Side-chain changes in a minibinder against a DUF1376 protein

A helix-borne phenylalanine stood at the centre of the site studied here, a largely hydrophobic surface of a DUF1376 domain-containing protein from Pseudomonadota. The binder was an 86-residue miniprotein with three helices.

Target sequence: MADLPEPLTPADCDLRDFQFMPLDVSRLRDSKLVSHVPPAQCFFAVILWCASWHQIPAASLPDDDIELARLAGFGFVVKEWKKVRSGALYGWMKCSDGRLYHPVVAEKAKDAWIAK

Starting binder sequence: NDEEKLEEKVVIELLDILVKIFTLLMKRLKDKDADSKKILKKVKKLQKKFAKILQKYKYLLSPEDGVGSPAFQKNVAYIFKTLMAQ

Backbone model:
């Protein structure tokens, strides 16, 4: 079993007082997400990017299908969430704290945290 | 159970509309010369469909009168906020 990487944002990275996540529309348009992932799953991927901005640590998600379904808008409909999970979590990586991190979102979150 | 299945159906219908709107907006972004008026007209139709579904299932959704579960009502509110952000 390979060792998991360290969390990509500091444990106390809290951006909940920041109203807006910076989203680069050009980068999204040209990203590997759009080219490799079905359109429906891309929608949920973007939703989860936004949801992670206000998680603690920022840019993280719980590795728990019940919680992920809630954050993606499926609520209690975990079965339907599971059908889109693979594309929705495109680019996310599990870290040693047991949470999922996205390198691109984490980079933006760290920049915002430092400016704070 | 039968109430849970109806609530599930409503959630999926609403999410499907959001996916369709997202797809249209992404098409507009990818094609700089795209017929934006036609795309926005389609988006408006989908927004009206969303509103019709909310009206059809109002008896489940009303905070004071609704018979739907609190979790379902909270989830639909979350979906609606996502629509407004698009």

That phenylalanine, target F43, initially met L18, V19 and F22 of the binder's first helix and T82 of its third. The first helix also ran past a target loop bearing F74, F76 and V77. All structures and changes in binding came from computation, with none measured experimentally. Each variant was compared with the reference, meaning the best design up to that point.

1. L29Y placed a tyrosine in the binder's first helix, where leucine had only grazed target V25 and R29. The variant ranked far worse and was discarded. No reliable binding pose emerged, so the contacts offered no explanation, although the bulky ring may have been hard to accommodate at this edge of the interface.

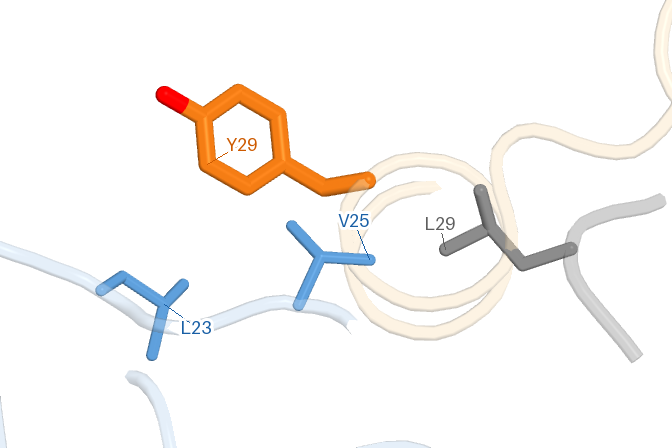
L29Y overlaid on the reference pose near target L23 and V25, with the old side chain gray, the new one orange and target residues blue. In every panel, a dashed line is a polar contact in that particular model; the text follows the consensus of the predictions, so the two can differ.

2. I12L moved the branch point of a first-helix side chain that rested against target F74 and E80. The ranking hardly moved, and the reference stood. Leucine reached the same partners, suggesting that the exact shape of this side chain mattered little.

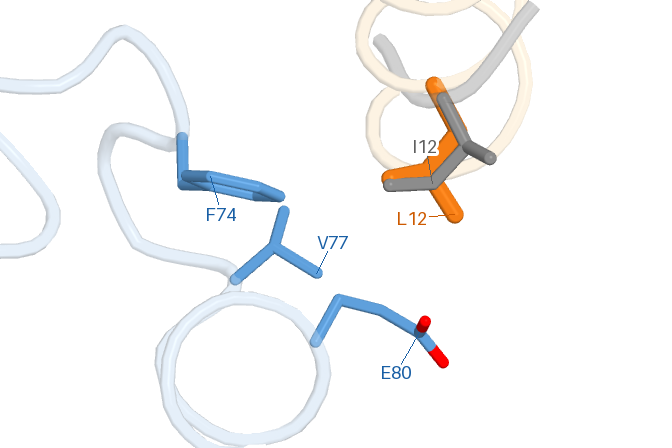
I12L beside target F74, V77 and E80.

3. L29K introduced a positive charge in place of the leucine lying lightly against target V25 and R29. It was expected to reduce affinity greatly and was not kept. The complex could not be modelled with confidence. Repulsion from target R29 was possible, but the similar result with tyrosine pointed more simply to a preference for leucine's size and nonpolar character.

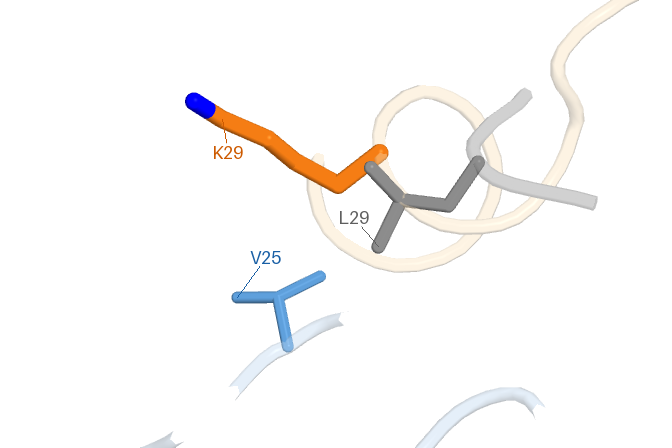
L29K overlaid on the reference pose near target V25.

4. E8D shortened a glutamate lying against target F76 and V77, while K30S, further along the first helix, removed a lysine that skimmed target R29 and V34. Together they ranked far worse and were dropped. There was no dependable pose to interpret. Aspartate and serine both favor helices less than the residues they replaced, which may have contributed, but their effects could not be separated.

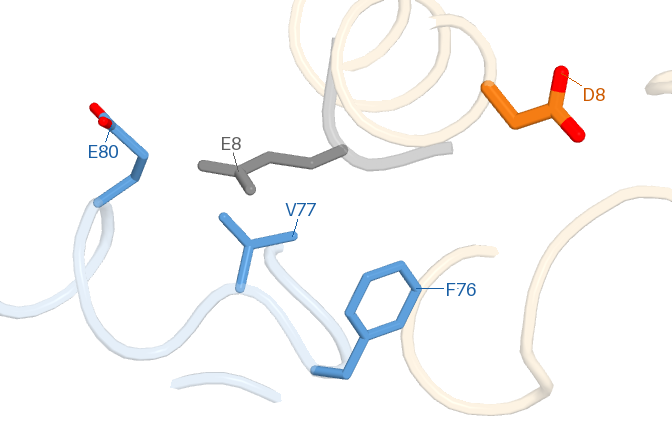
E8D overlaid on the reference pose near target F76, V77 and E80.

5. I12V trimmed a carbon from the isoleucine contacting target F74 and E80. Predicted affinity was essentially unchanged, so isoleucine stayed. Valine still met target E80 but no longer reached F74, implying that this contact with the ring was dispensable.

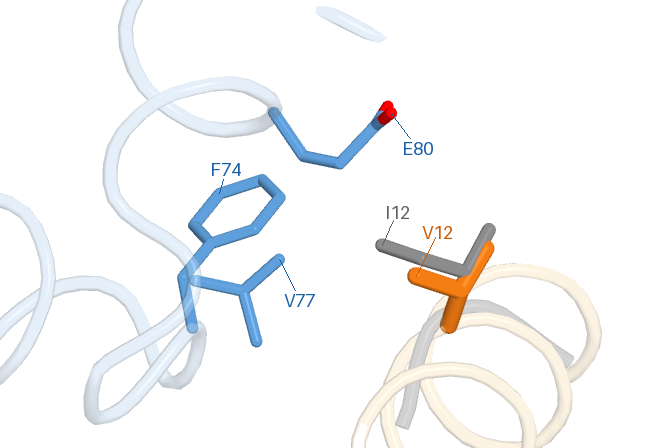
I12V with target F74, V77 and E80.

6. F22V removed a first-helix aromatic ring that lay across target C42, F43 and V46. This variant ranked far better and became the reference. Valine touched only target F43, and the binder shifted. In the binder's loop, D65 formed a salt bridge with target R70, and G66 made a backbone hydrogen bond to the same residue. Binder I12 left target F74, and binder N75 left target G73 and G75. The gain probably came from the new placement as a whole, since valine itself covered less of the target.

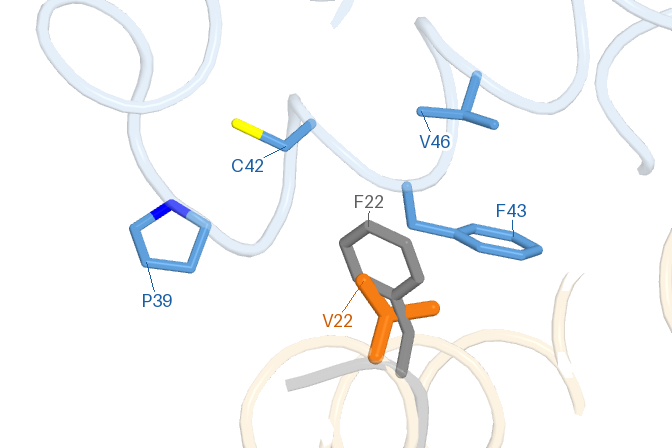
F22V among target P39, C42, F43 and V46.

7. E8P replaced a glutamate that touched target V77 and lay near the like charge of target E80. It came with V76I, at a third-helix position against target F43. The pair ranked worse and was set aside. Proline retained target V77 and isoleucine retained F43, although binder F80 lost its contact with F43. Proline may have disturbed the first helix, or the larger isoleucine may have displaced its neighbor.

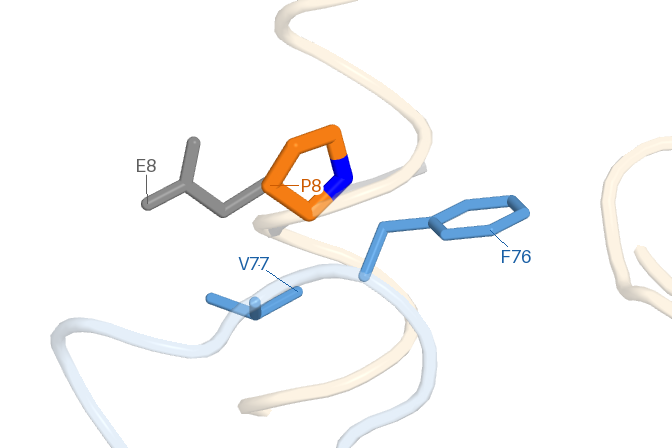
E8P next to target F76 and V77.

8. L15G removed a first-helix leucine nestled among target F44, G73 and F74, and F72Y added a hydroxyl to a third-helix ring touching target F43, I47, A72 and G73. The combination was expected to reduce affinity and was not retained. Glycine made no lasting contact. Tyrosine hydrogen-bonded to the backbone of target A72, but both it and binder F80 lost target F43. The vacated leucine space and glycine's flexibility were plausible costs, though neither mutation was tested alone.

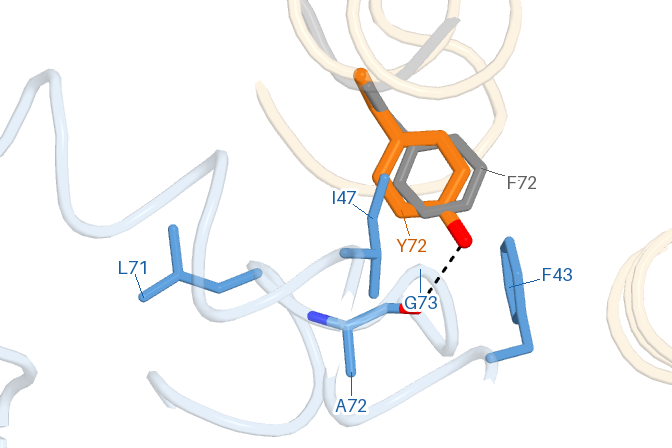
F72Y with target F43, I47, L71, A72 and G73.

9. E8N neutralized the glutamate beside target V77 and E80, and V19A shrank a first-helix valine contacting target A40, F43 and F44. The result ranked level with the reference, which was kept. Asparagine still touched target V77, while alanine reached only A40. Binder I12 gained target F74 and V77, perhaps offsetting the lost packing.

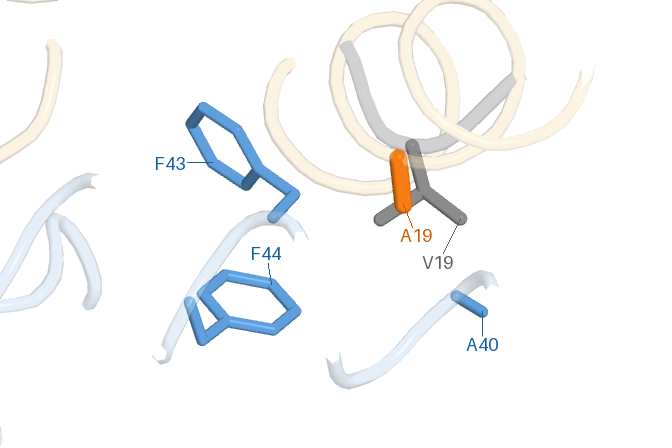
V19A facing target A40, F43 and F44.

10. E7S replaced a first-helix glutamate lying against target F76, and V22F restored the ring where valine had touched only target F43. The variant ranked better, and both mutations were carried forward. Serine stayed against target F76, and phenylalanine again spanned target C42, F43 and V46, while binder F72 and V76 withdrew from F43. The loop contacts with target R70 survived. Since only E7S now distinguished this design from the start, serine apparently allowed the shifted pose to coexist with the fuller packing of binder F22.

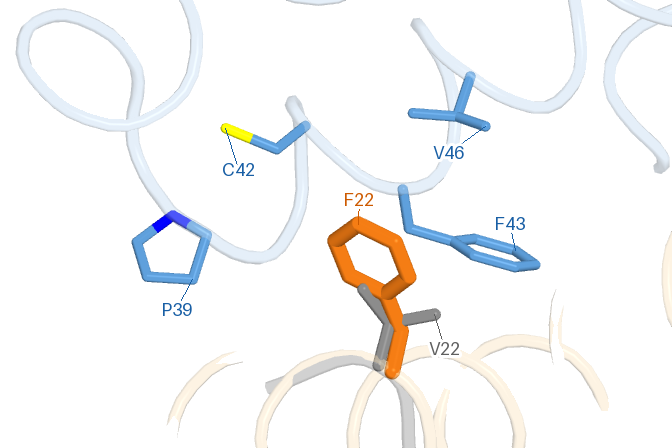
V22F amid target P39, C42, F43 and V46.

11. V19A, this time alone, shortened the valine facing target A40, F43 and F44. No appreciable change in affinity was expected, and valine remained. Alanine held target A40 and F43 but lost F44, and binder T23 picked up target P39. A small nonpolar side chain seemed sufficient here.

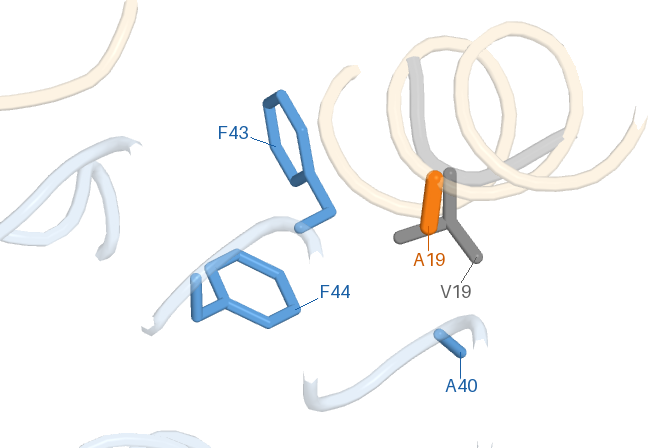
V19A alongside target A40, F43 and F44.

12. I12K put a lysine where isoleucine touched target E80, and Y59H altered a second-helix residue with no persistent target contact. The variant ranked about the same and was not adopted. Lysine formed a salt bridge with target E80, while histidine stayed clear of the target. Competition from water may have left the new ion pair with little net value.

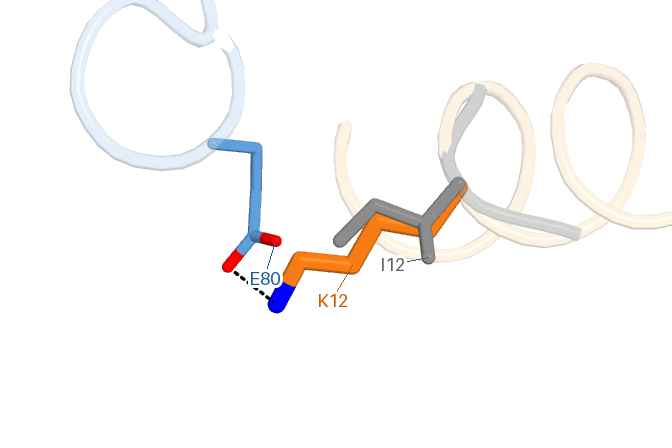
I12K beside target E80.

13. L18A cut back a first-helix leucine resting on target F43, while Q55K changed a second-helix position away from the interface. Predicted affinity held steady, leaving the reference in place. Alanine still contacted target F43 and lysine found no stable partner, so the extra bulk of leucine appeared unnecessary.

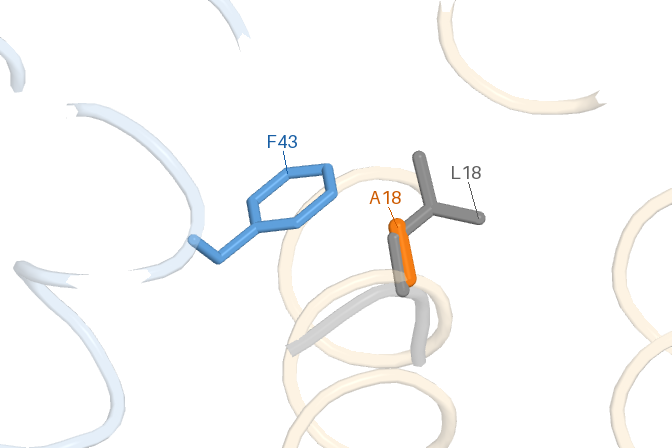
L18A next to target F43.

14. E8G removed the side chain that lay against target F76 and V77, close to the negative charge of target E80. It ranked on a par with the reference and was not kept. Glycine only brushed the target loop, but binder I12 gained contacts with target F74 and V77. That packing, or relief of charge repulsion, may have balanced the loss.

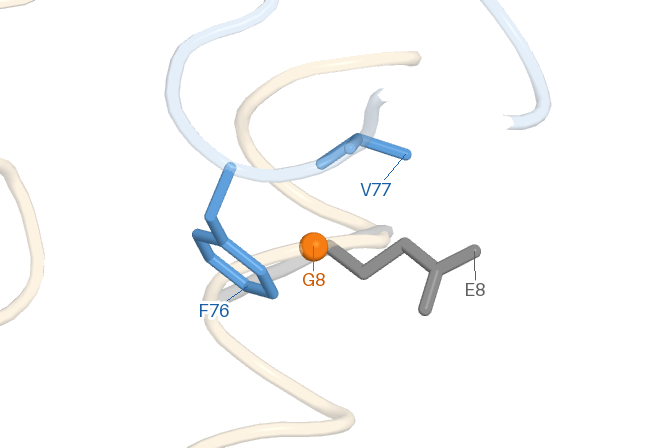
E8G near target F76 and V77.

15. S7E returned glutamate to the position against target F76, and A71S changed a third-helix alanine that had no regular target contact. A large reduction in affinity was expected, and both were rejected. Each new side chain merely grazed target F76. The binder shifted, its D65 and G66 lost target R70, and the starting hydrogen bonds from binder N75 and Y78 to target G73 and L71 reappeared. This fitted the idea that E7 favored the original pose when binder F22 was present, although A71S may also have contributed.

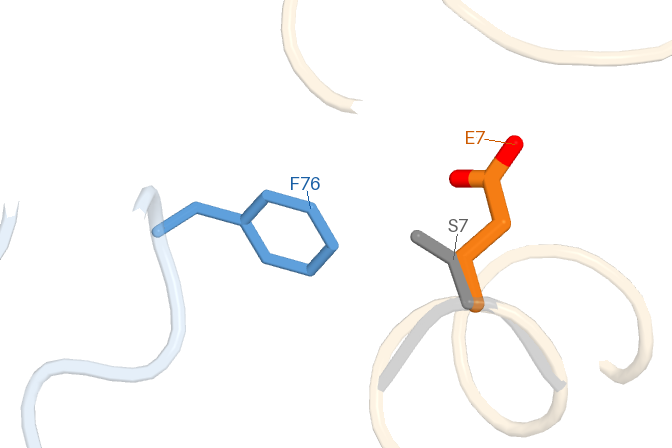
S7E beside target F76.

16. F72L and K74I both altered the third helix, where phenylalanine contacted target I47, A72 and G73 and lysine just reached target F20. The ranking was much the same, and neither was carried forward. Leucine kept target I47 and G73 but lost A72, while isoleucine settled against target F20. Both changes may have been minor, or they may have cancelled.

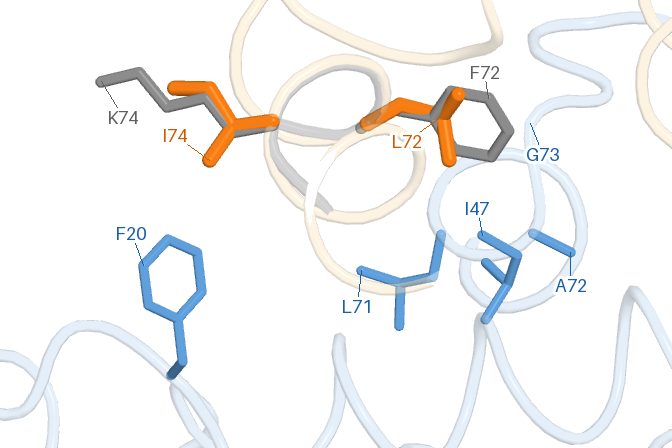
F72L and K74I with target F20, I47, L71, A72 and G73.

17. D65N removed the charge from the binder loop residue that formed a salt bridge with target R70. Expected affinity scarcely changed, so aspartate was retained. Asparagine still lay against the arginine without the ion pair. The loop's contribution therefore probably depended more on packing and backbone hydrogen bonding than on charge.

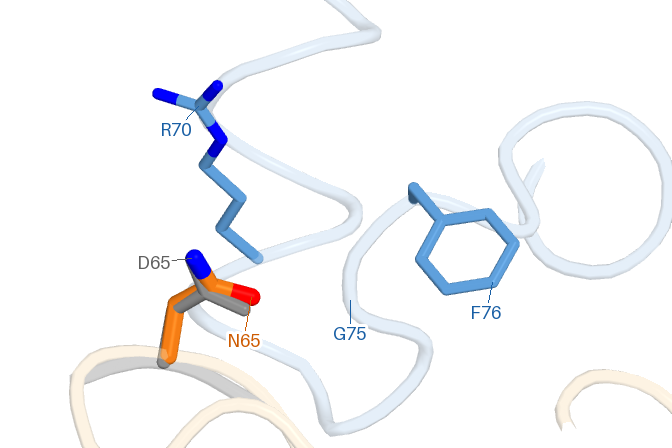
D65N near target R70, G75 and F76.

18. K30R exchanged one basic residue for another where lysine made glancing contact with target R29 and V34. The variant ranked neither better nor worse, and the reference stood. Arginine lay more firmly against target V34, a contact that was perhaps too peripheral to matter.

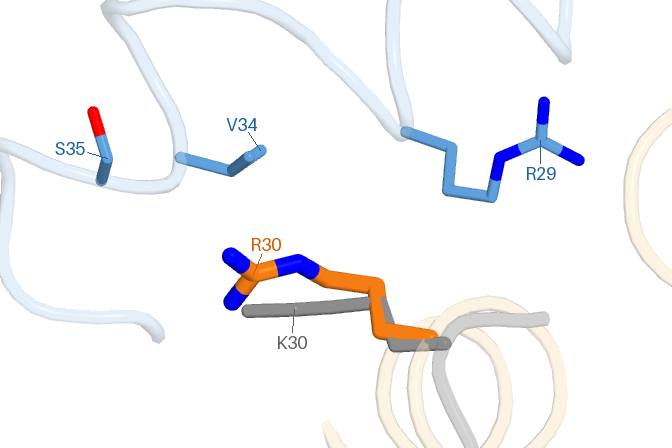
K30R with target R29, V34 and S35.

19. L15P replaced the leucine set among target F44, G73 and F74. Y78F removed the hydroxyl from a third-helix tyrosine that contacted target F20, M21 and L23 and hydrogen-bonded to the backbone of M21 and L23. The pair ranked worse and was discarded. Proline kept only target F44, while phenylalanine kept target F20 and L23 without the hydrogen bonds. Helix distortion, reduced packing and the missing hydroxyl were all credible causes that this variant could not distinguish.

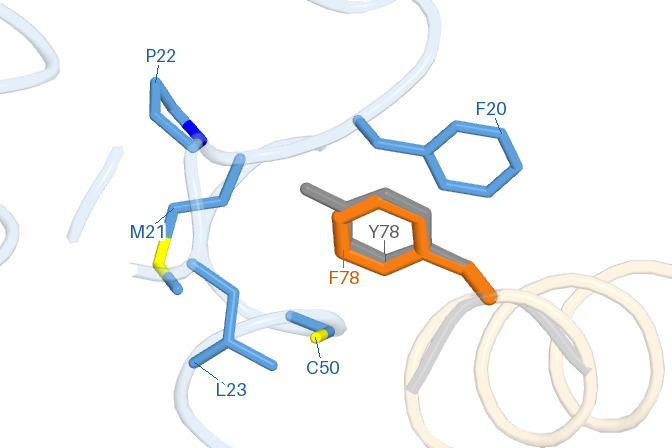
Y78F among target F20, M21, P22, L23 and C50.

The best design was variant 10, which ranked far better than the start. Because F22V had been reversed, the whole predicted gain came from E7S.

Final binder sequence: NDEEKLSEKVVIELLDILVKIFTLLMKRLKDKDADSKKILKKVKKLQKKFAKILQKYKYLLSPEDGVGSPAFQKNVAYIFKTLMAQ

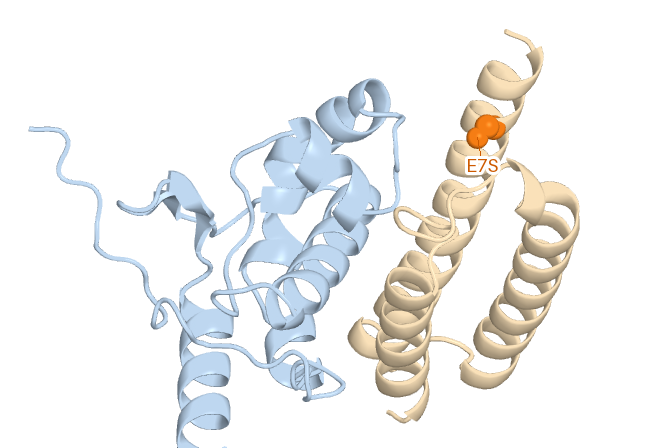
The final complex, with the target pale blue, the binder pale orange and the E7S side chain as orange spheres.

Overall, the predictions favored a nonpolar first-helix face over the target's aromatic surface, with binder L15 against target F44 and F74 and binder F22 across target C42, F43 and V46. Valine also served at binder position 22 when E7 was present. They further favored the pose in which binder G66 and V67 bonded to the backbone of target R70 and G73, binder F72 and I79 covered target I47, and binder Y78 bonded to target M21 and L23. With F22 in place, that pose went with a small, neutral serine at binder position 7, beside target F76.

Binder positions 12, 18 and 19 tolerated smaller side chains, and positions 8 and 65 needed no charge. The predictions argued against pairing binder E7 with F22, and against replacing binder L29 with tyrosine or lysine. Less certainly, because these mutations came in pairs, they also disfavored proline in the first helix, glycine at position 15, loss of the Y78 hydroxyl, and E8D combined with K30S.